# Side-chain changes in a minibinder against phosphoglycolate phosphatase

The target was a phosphoglycolate phosphatase from Neisseriaceae, or possibly one domain of it. Its site combined helices, a strand and loops, presenting hydrophobic side chains among polar groups and accessible backbone.

Target sequence: MKKPYQLLIFDWDGTLADSTAQIVEGVQNAFREHGLNQPTEEDIRQIIGLSLNEAIARLHPGLPARQTEALIDAYRQHYFHRRPPTILFAQAAAALPRLQQHYWLAVATGKSRRGLDLALQETASAHYFLSTRTVDECAAKPQPEMVLSICDELGVAPADALVIGDTTHDLNMAYNARCHAVSVTTGAHAAAQLQTVPHQAMLGGIQDLLRWLNIPNG

Starting binder, 90 residues: MSRRRISDEELRRIMREYEDEFNRELFPRVRRRESLSDLRLLAVDYLAGFRELLSEYYPPDSPEFRRYIRIFSKLLRESEYEFFERVRRR

Here is the predicted structure of the unmutated complex.
Amino acid sequence: MKKPYQLLIFDWDGTLADSTAQIVEGVQNAFREHGLNQPTEEDIRQIIGLSLNEAIARLHPGLPARQTEALIDAYRQHYFHRRPPTILFAQAAAALPRLQQHYWLAVATGKSRRGLDLALQETASAHYFLSTRTVDECAAKPQPEMVLSICDELGVAPADALVIGDTTHDLNMAYNARCHAVSVTTGAHAAAQLQTVPHQAMLGGIQDLLRWLNIPNG
Amino acid sequence: MSRRRISDEELRRIMREYEDEFNRELFPRVRRRESLSDLRLLAVDYLAGFRELLSEYYPPDSPEFRRYIRIFSKLLRESEYEFFERVRRR
């Protein structure tokens, strides 16, 4: 029997989208272009999934708001004009149609609304998701607002929803919402780091989610 | 403006009327093999309609409002599952 969740809430980058390396490069380029010491890949991976404002505040504490806005603009120019189009992990693309058959699906992301809409267009995946939330509509992870807002819209109690993500920010967001979570090791945070936050399971990728949910193979 | 009062029994009766209308609209679309995405949007449309009605009786941020929305949403999901299973087995 499939697990009795009503709703699956996915993170995007590093969970459904094969995008972690592109994000690291984009952030490093923005810092370099502004004459700032580039954060390490490890430091950047720690903040993937947060809003750009929160991410920069963690990477460079005390940076004036004007310089923070300039870095955000530089990152956005790279994202919208220079990078390759977004792609899904192949195993996520293969799993989404089967997941949709059994659950209502949604997205909670640290991207802006513009960023998520472009990514959904590039991947042709918008039709899977009944509700999406970004940092333009809600407080950033690990705040629970994205989960609670999606749940309210779709009439699902948080206890009947499952968050799927690749960072401790996702897991803490679920905890703060009183929602179950599973992690995937395909994205920004390493398995050892993910294990520091209690959650239901750590999976190798979205392909393993079908088995963990007990979805029939047919 | 103050909200109108309604008994739980009467609200559940209205909820069943909405569910019956949903089922009457859902079944022909399932038989026509409309996409799962389109069928799910029908459920969301009915949920939005019921939310509008319910707001005449309870504030949207109240525990009662959330409870009734969750009950109705579950009814819609159960109807979807039942009809999708019928079509897949034929």
């Amino acid at each position: 029997m499939k697990k009795p969740y009503q709703l699956l809430i996915f993170d995007w980058d590093g969970t459904l989208a094969d995008s972690t390396a592109q994000i690291v490069e984009g952030v490093q380029n923005a810092f370099r272009e502004h004459g700032l010491n580039q954060p390490t890949e490890e430091d950047i991976r720690q903040i993937i999934g947060l809003s750009l404002n929160e991410a920069i505040a963690r990477l460079h504490p005390g940076l004036p708001a004007r310089q923070t806005e300039a870095l955000i603009d530089a990152y956005r120019q790279h994202y919208f004009h220079r990078r390759p189009p977004t792609i899904l992990f192949a195993q996520a693309a293969a799993a989404l149609p089967r997941l949709q058959q059994h659950y209502w699906l949604a997205v909670a992301t640290g991207k802006s609304r513009r960023g998520l809409d472009l990514a959904l267009q590039e991947t042709a995946s918008a039709h899977y998701f009944l509700s999406t939330r970004t940092v333009d509509e809600c407080a950033a992870k690990p705040q629970p607002e994205m989960v609670l807002s999606i749940c309210d819209e779709l009439g699902v109690a948080p206890a009947d929803a499952l968050v799927i993500g690749d960072t401790t920010h996702d897991l803490n967001m679920a905890y703060n919402a009183r929602c179950h979570a599973v992690s995937v090791t395909t994205g920004a945070h390493a398995a050892a780091q993910l294990q520091t936050v209690p959650h239901q399971a750590m999976l190798g990728g979205i392909q393993d989610l079908l088995r963990w949910l007990n979805i029939p193979n047919g | 403006m103050s909200r109108r009062r309604i008994s739980d029994e009467e609200l559940r009766r209205i909820m069943r009327e909405y569910e019956d209308e949903f089922n009457r609209e859902l079944f022909p679309r399932v038989r026509r093999r409309e996409s799962l995405s389109d069928l799910r949007l029908l459920a969301v449309d009915y949920l939005a309609g019921f939310r509008e009605l319910l707001s005449e009786y309870y504030p949207p941020d109240s525990p009662e409002f959330r409870r009734y929305i969750r009950i109705f949403s579950k009814l819609l999901r159960e109807s979807e599952y039942e009809f999708f299973e019928r079509v897949r087995r034929r």

Every structure and binding outcome described here was computed rather than measured.

In the starting complex, binder helix 2 laid Ala43, Val44 and Leu47 against target Trp104, Leu130 and Leu154, respectively. On one side of this hydrophobic patch, binder Ser37 and Arg40 hydrogen-bonded to target Gln100; on the other, binder Arg51 reached the backbone of target Asp152 and Glu153. Helix 3 added contacts with target Gln6, Trp104 and the stretch from Asp152 to Ala157.

All changes were made in the binder. Each mutant was built from, and compared with, the best design so far, called the reference.

## p.Arg70Thr and p.Glu80Trp

The mutant carrying p.Arg70Thr and p.Glu80Trp was less likely to bind, by the model, and was set aside. On helix 3, Arg70 had lain along the target's Gly155–Ala157 loop, which the shorter threonine hardly reached. Trp80 gave up the glutamate's hydrogen bond to target Trp104 and only grazed Gln100. Either loss could have been responsible.

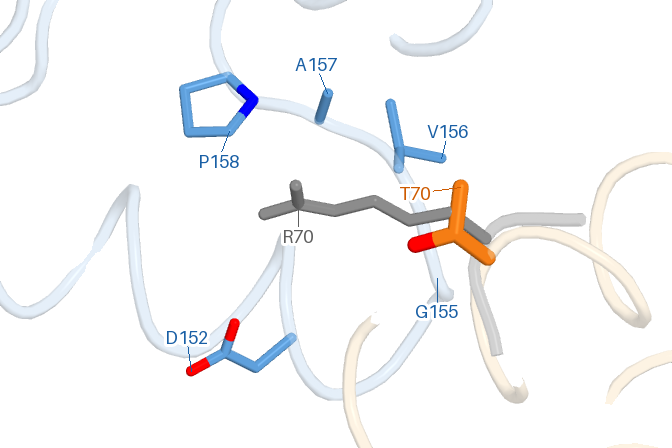
Binder p.Arg70Thr beside target Gly155, Val156 and Ala157, with the old side chain gray, the new one orange and target residues blue. Dashes in these pictures mark polar contacts in a single prediction; some don't hold up in repeat predictions, and the text doesn't count them.

## p.Leu47Lys

The change p.Leu47Lys made predicted binding far less likely and was rejected. The leucine had rested against target Leu154, whereas the mutant could not be placed reliably on the target. A charged amino group was probably costly to bury beside the hydrophobic patch.

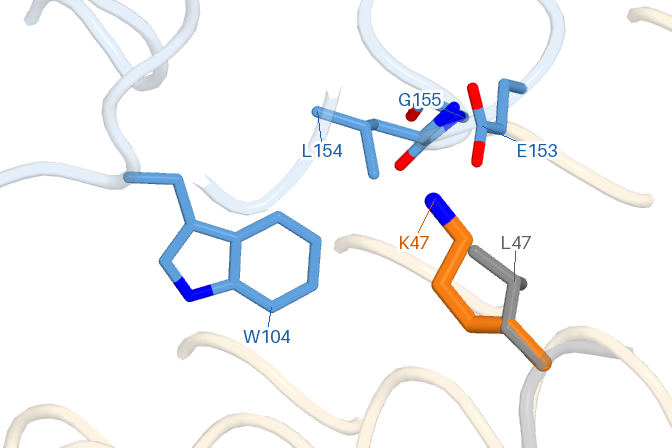
Binder p.Leu47Lys, overlaid on the reference pose, near target Trp104, Glu153 and Leu154.

## p.Leu47Ile, p.Arg66Ile and p.Ile69Val

Combining p.Leu47Ile, p.Arg66Ile and p.Ile69Val left the binder far less likely to bind in the model, so the reference stood. No dependable complex emerged. Previously, Leu47 had touched target Leu154, Arg66 had formed a salt bridge with target Asp152, and Ile69 had made only glancing contact. Isoleucine cannot form that bridge, but its share of the loss was not isolated.

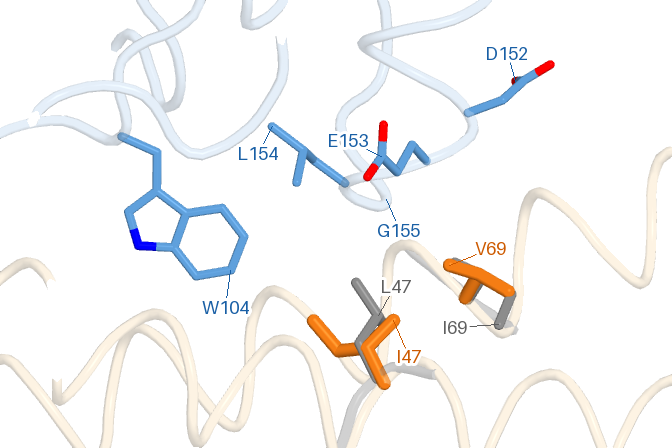
Binder p.Leu47Ile and p.Ile69Val, overlaid on the reference pose, near target Trp104 and Asp152 to Gly155.

## p.Arg51Gln

With p.Arg51Gln alone, binding was computed to be far less likely, and the change was dropped. Arg51 on helix 2 had hydrogen-bonded to the backbone of target Asp152 and Glu153; without it, the binder's placement was uncertain. Glutamine also donates hydrogen bonds, but may have lacked the reach or positive charge suited to this acidic stretch.

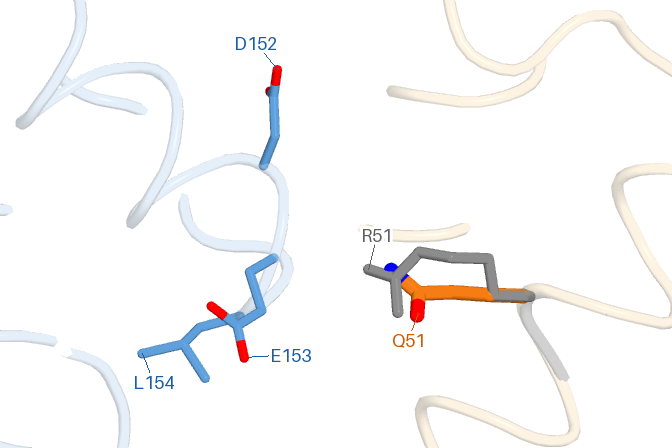
Binder p.Arg51Gln, superimposed on the reference pose, beside target Asp152, Glu153 and Leu154.

## p.Arg40Phe, p.Arg51Lys and p.Glu80Arg

The model judged the mutant with p.Arg40Phe, p.Arg51Lys and p.Glu80Arg far less likely to bind, and it was discarded. All three original side chains had made hydrogen bonds: Arg40 to the target backbone at Gln100 and Tyr103, Arg51 to that at Asp152 and Glu153, and Glu80 to target Trp104. Phenylalanine removed donors, lysine offered fewer, and Arg80 reversed a charge. No convincing complex was found, and the three effects could not be separated.

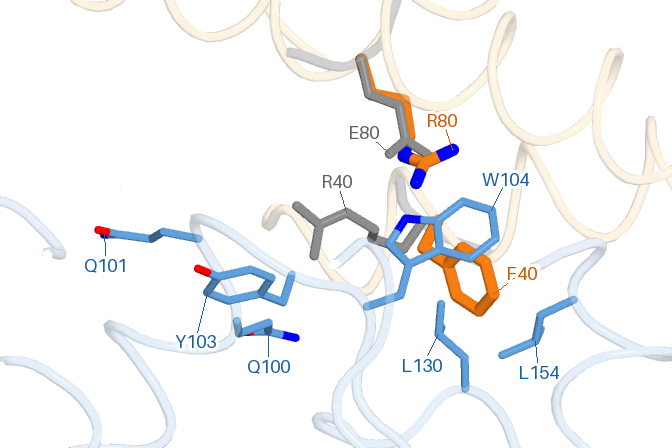
Binder p.Arg40Phe and p.Glu80Arg, overlaid on the reference pose, near target Gln100, Tyr103, Trp104 and Leu130.

## p.Leu47Val and p.Tyr81Phe

The mutant carrying p.Leu47Val and p.Tyr81Phe was more likely to bind, by the model, and became the reference. Val47 lost the leucine's packing against target Leu154 and only brushed Glu153, while binder Val44 gained contact with target Trp104. Position 81 on helix 3 had no stable target contact before or after. These contacts did not clearly explain the gain.

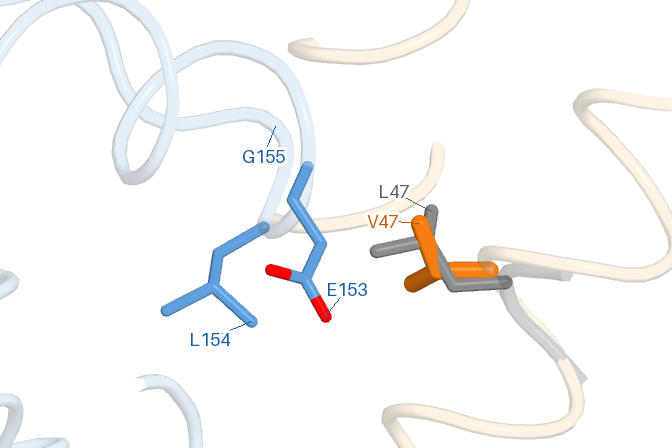
Binder p.Leu47Val near target Glu153, Leu154 and Gly155.

## p.Val44Ala

After p.Val44Ala, predicted binding was about as likely as before, and the reference kept its valine. That side chain had touched target Trp104, Leu130 and Leu154, whereas alanine scarcely reached Leu130. Binder Ile69 gained packing against target Gly155, and Arg40 moved a hydrogen bond from the backbone of target Tyr103 to that of Gln101. Bulk at position 44 appeared dispensable.

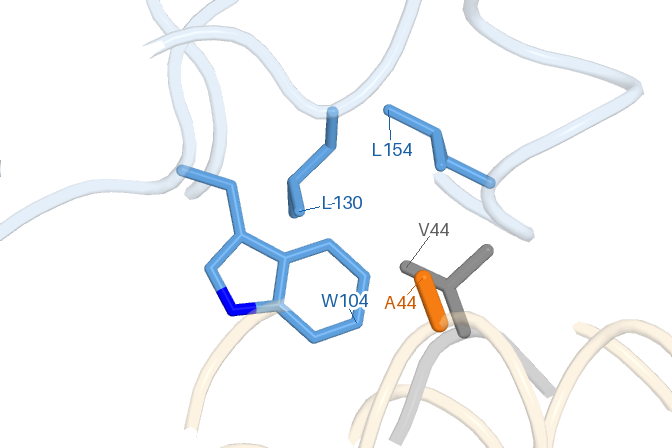
Binder p.Val44Ala near target Trp104, Leu130 and Leu154.

## p.Arg51His, p.Ile69Thr and p.Ser73Thr

Together, p.Arg51His, p.Ile69Thr and p.Ser73Thr made modelled binding far less likely, and none was retained. No reliable arrangement was found. Ile69 had been peripheral, but Ser73 on helix 3 had hydrogen-bonded to the backbone of target Leu154 and sat against Gly155, where an extra methyl might crowd. Replacing Arg51, with its bonds to the target backbone, was a plausible cause given the earlier single change there.

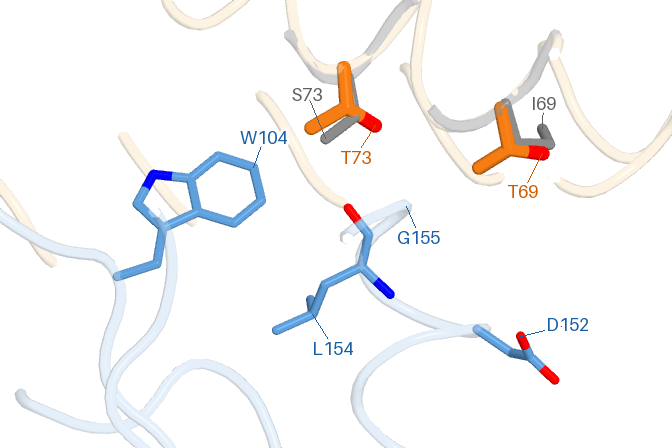
Binder p.Ser73Thr and p.Ile69Thr, superimposed on the reference pose, near target Asp152, Leu154 and Gly155.

## p.Leu41His

With p.Leu41His, the binder was predicted to be more likely to bind, and this mutant became the reference. On helix 2, the leucine had barely reached target Leu130; histidine packed against it. Binder Ser37 also gained a hydrogen bond to target His127, and binder Phe81 met target His102. A flat, polar ring may have suited this border between hydrophobic and polar surface.

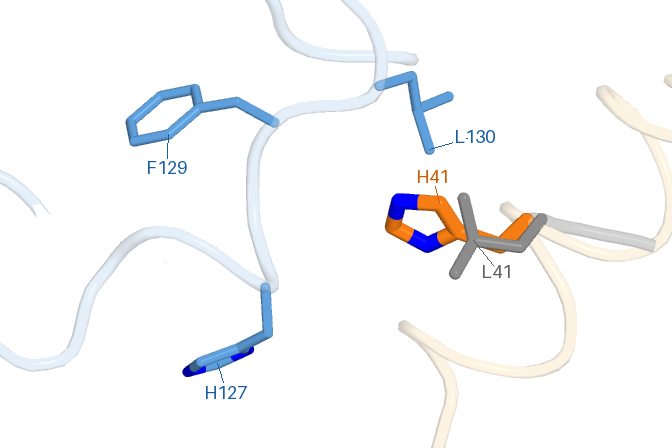
Binder p.Leu41His beside target His127, Phe129 and Leu130.

## p.Ile69Gln

The change p.Ile69Gln left the computed likelihood of binding essentially unchanged and was not adopted. Isoleucine had only skimmed target Gly155, whereas glutamine packed there and hydrogen-bonded to the backbone of Asp152 and Glu153. The new bonds may merely have repaid the cost of stripping water from the amide.

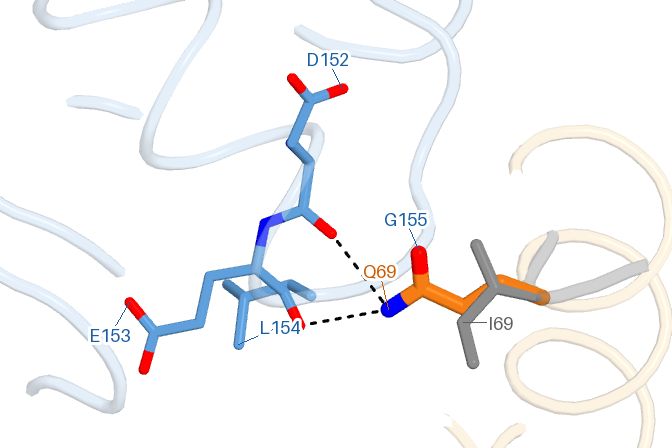
Binder p.Ile69Gln beside target Asp152 to Gly155.

## p.Arg40Val and p.Arg66His

Pairing p.Arg40Val with p.Arg66His gave a mutant far less likely to bind, by the model, so the reference stayed. Val40 lost the arginine's hydrogen bonds to the backbone of target Gln100 and Gln101 and kept only faint contacts. His66 still hydrogen-bonded to target Asp152, but the salt bridge was gone. New packing by binder Ile69 and Phe81 apparently did not offset these polar losses.

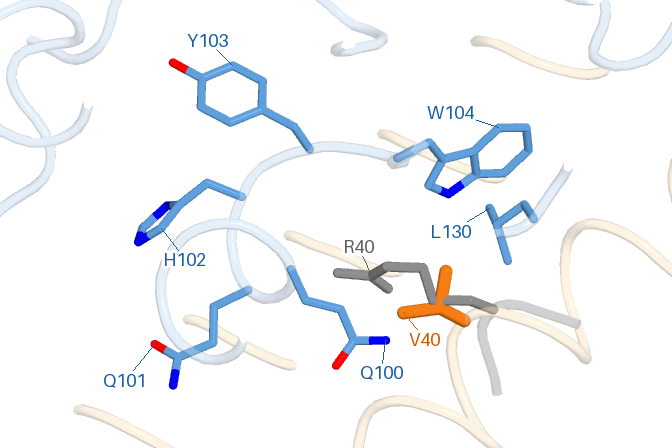
Binder p.Arg40Val near target Gln100, Gln101, Trp104 and Leu130.

## p.Leu36Val, p.Arg40Asn and p.Val44Ala

The model judged the mutant with p.Leu36Val, p.Arg40Asn and p.Val44Ala more likely to bind, and all three changes entered the reference. Val36 preserved packing against target Gln100 and Gln101. Asn40 kept the hydrogen bond to the target backbone at Gln100, though not at Gln101, and Ala44 retained only target Leu130 among the valine's partners.

Elsewhere, the backbone of binder Ser37 bonded to target Gln100, His41 bonded to the backbone of target His127 in place of Ser37, and Val47 reached target Trp104. Smaller side chains may have let helix 2 settle closer, although no single change could be credited.

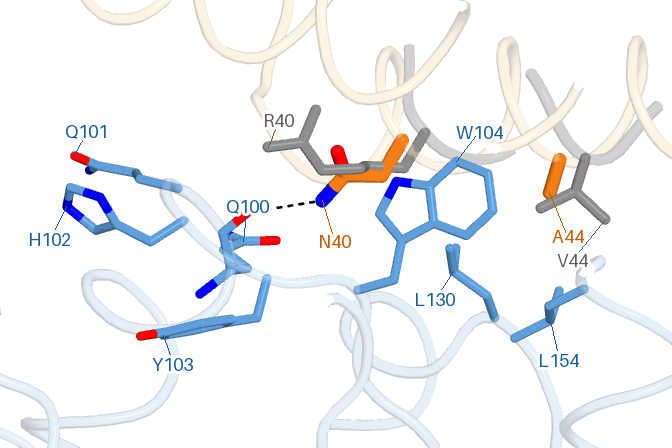
Binder p.Arg40Asn and p.Val44Ala near target Gln100, Trp104, Leu130 and Leu154.

## p.Ser37Ala, p.Arg51Ile and p.Ile69Gly

With p.Ser37Ala, p.Arg51Ile and p.Ile69Gly, predicted binding became far less likely, and the reference was kept. The mutant found no well-defined position. It lacked the Ser37 hydroxyl that had bonded to target Gln100 and His127, the Arg51 group that had reached the backbone of target Asp152, and the Ile69 side chain that had covered target Gly155. Glycine may also have destabilized helix 3.

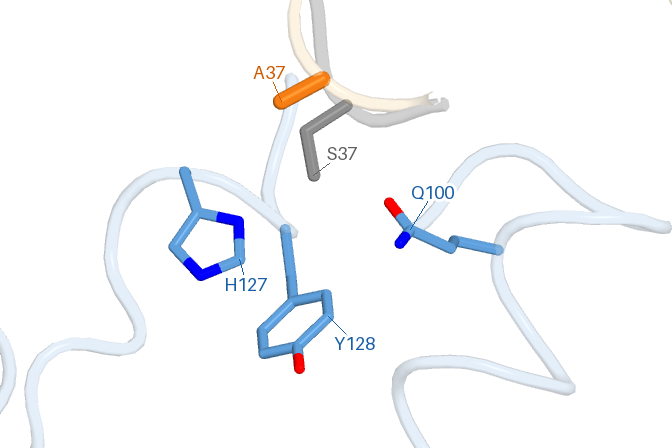
Binder p.Ser37Ala, overlaid on the reference pose, near target Gln100, His127 and Tyr128.

## p.Arg70Tyr

The p.Arg70Tyr mutant was, by the model, about as likely to bind as the reference, which it did not replace. Tyrosine covered target Gly155, Val156 and Ala157 as arginine had, suggesting that this loop needed packing surface more than charge. Meanwhile, the salt bridge to target Asp152 passed from binder Arg66 to Arg51.

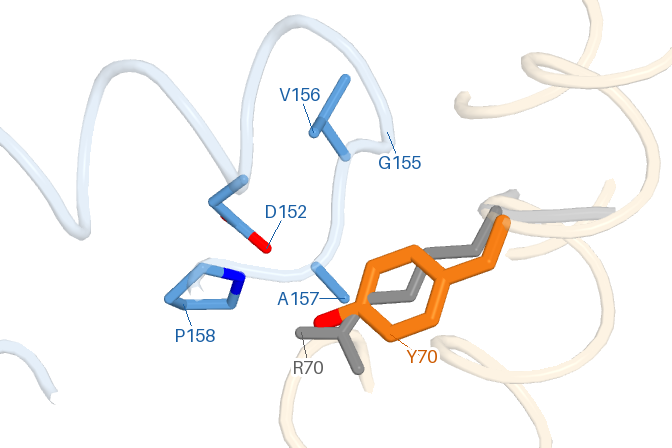
Binder p.Arg70Tyr beside target Asp152 and Gly155 to Pro158.

## p.Ser37Val

Introducing p.Ser37Val made computed binding less likely, and serine was retained. Valine packed against target His127 and Tyr128 but lost the hydrogen bonds to Gln100 and His127. Nonpolar contact seemed a poor substitute for a small hydroxyl between these polar residues.

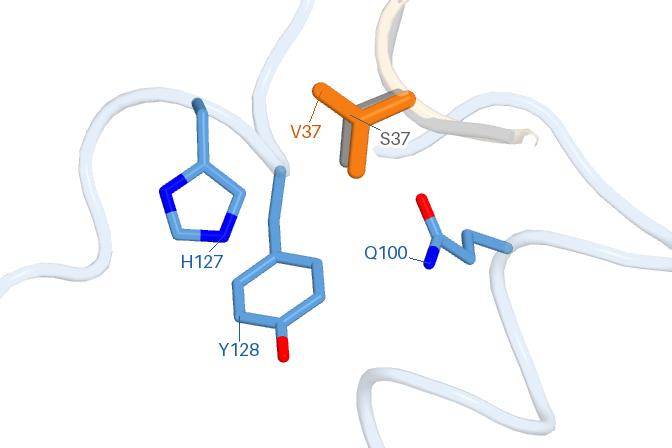
Binder p.Ser37Val near target Gln100, His127 and Tyr128.

## The resulting design

The best design carried p.Leu36Val, p.Arg40Asn, p.Leu41His, p.Val44Ala, p.Leu47Val and p.Tyr81Phe. By the model, it was far more likely to bind than the starting binder, and its interface was confidently predicted.

Final sequence: MSRRRISDEELRRIMREYEDEFNRELFPRVRRRESVSDLNHLAADYVAGFRELLSEYYPPDSPEFRRYIRIFSKLLRESEFEFFERVRRR

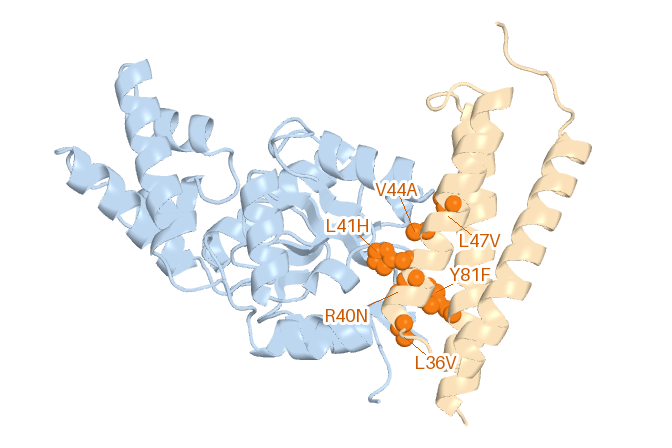
The whole final complex, with the target pale blue, the binder pale orange and side chains that differ from the start as orange spheres.

## What this target wants from a binder

The predictions favored compact nonpolar side chains at binder positions 43, 44 and 47, over target Trp104, Leu130 and Leu154, with polar anchors on either side. Toward target Gln100 and His127, those anchors were a small hydroxyl at 37, a hydrogen-bond donor at 40 and histidine at 41. Toward target Asp152, they were Arg51 and, less certainly, Arg66.

On helix 3, the favored design had a large side chain at 70 against the target's Gly155–Ala157 loop, and hydrogen bonds from Ser73, Arg77 and Glu80 to target Leu154, Gln6 and Trp104, respectively. Binder Phe81 covered target Gln101 to Trp104, with Phe84 and Arg88 also meeting Gln101. Of these positions, only 70 was tested alone.

The predictions argued against lysine at 47, valine at 37 and replacement of Arg51, and, from combined changes only, against hydrophobic residues at 40. They favored preserving the polar anchors on both flanks over simply adding contacts.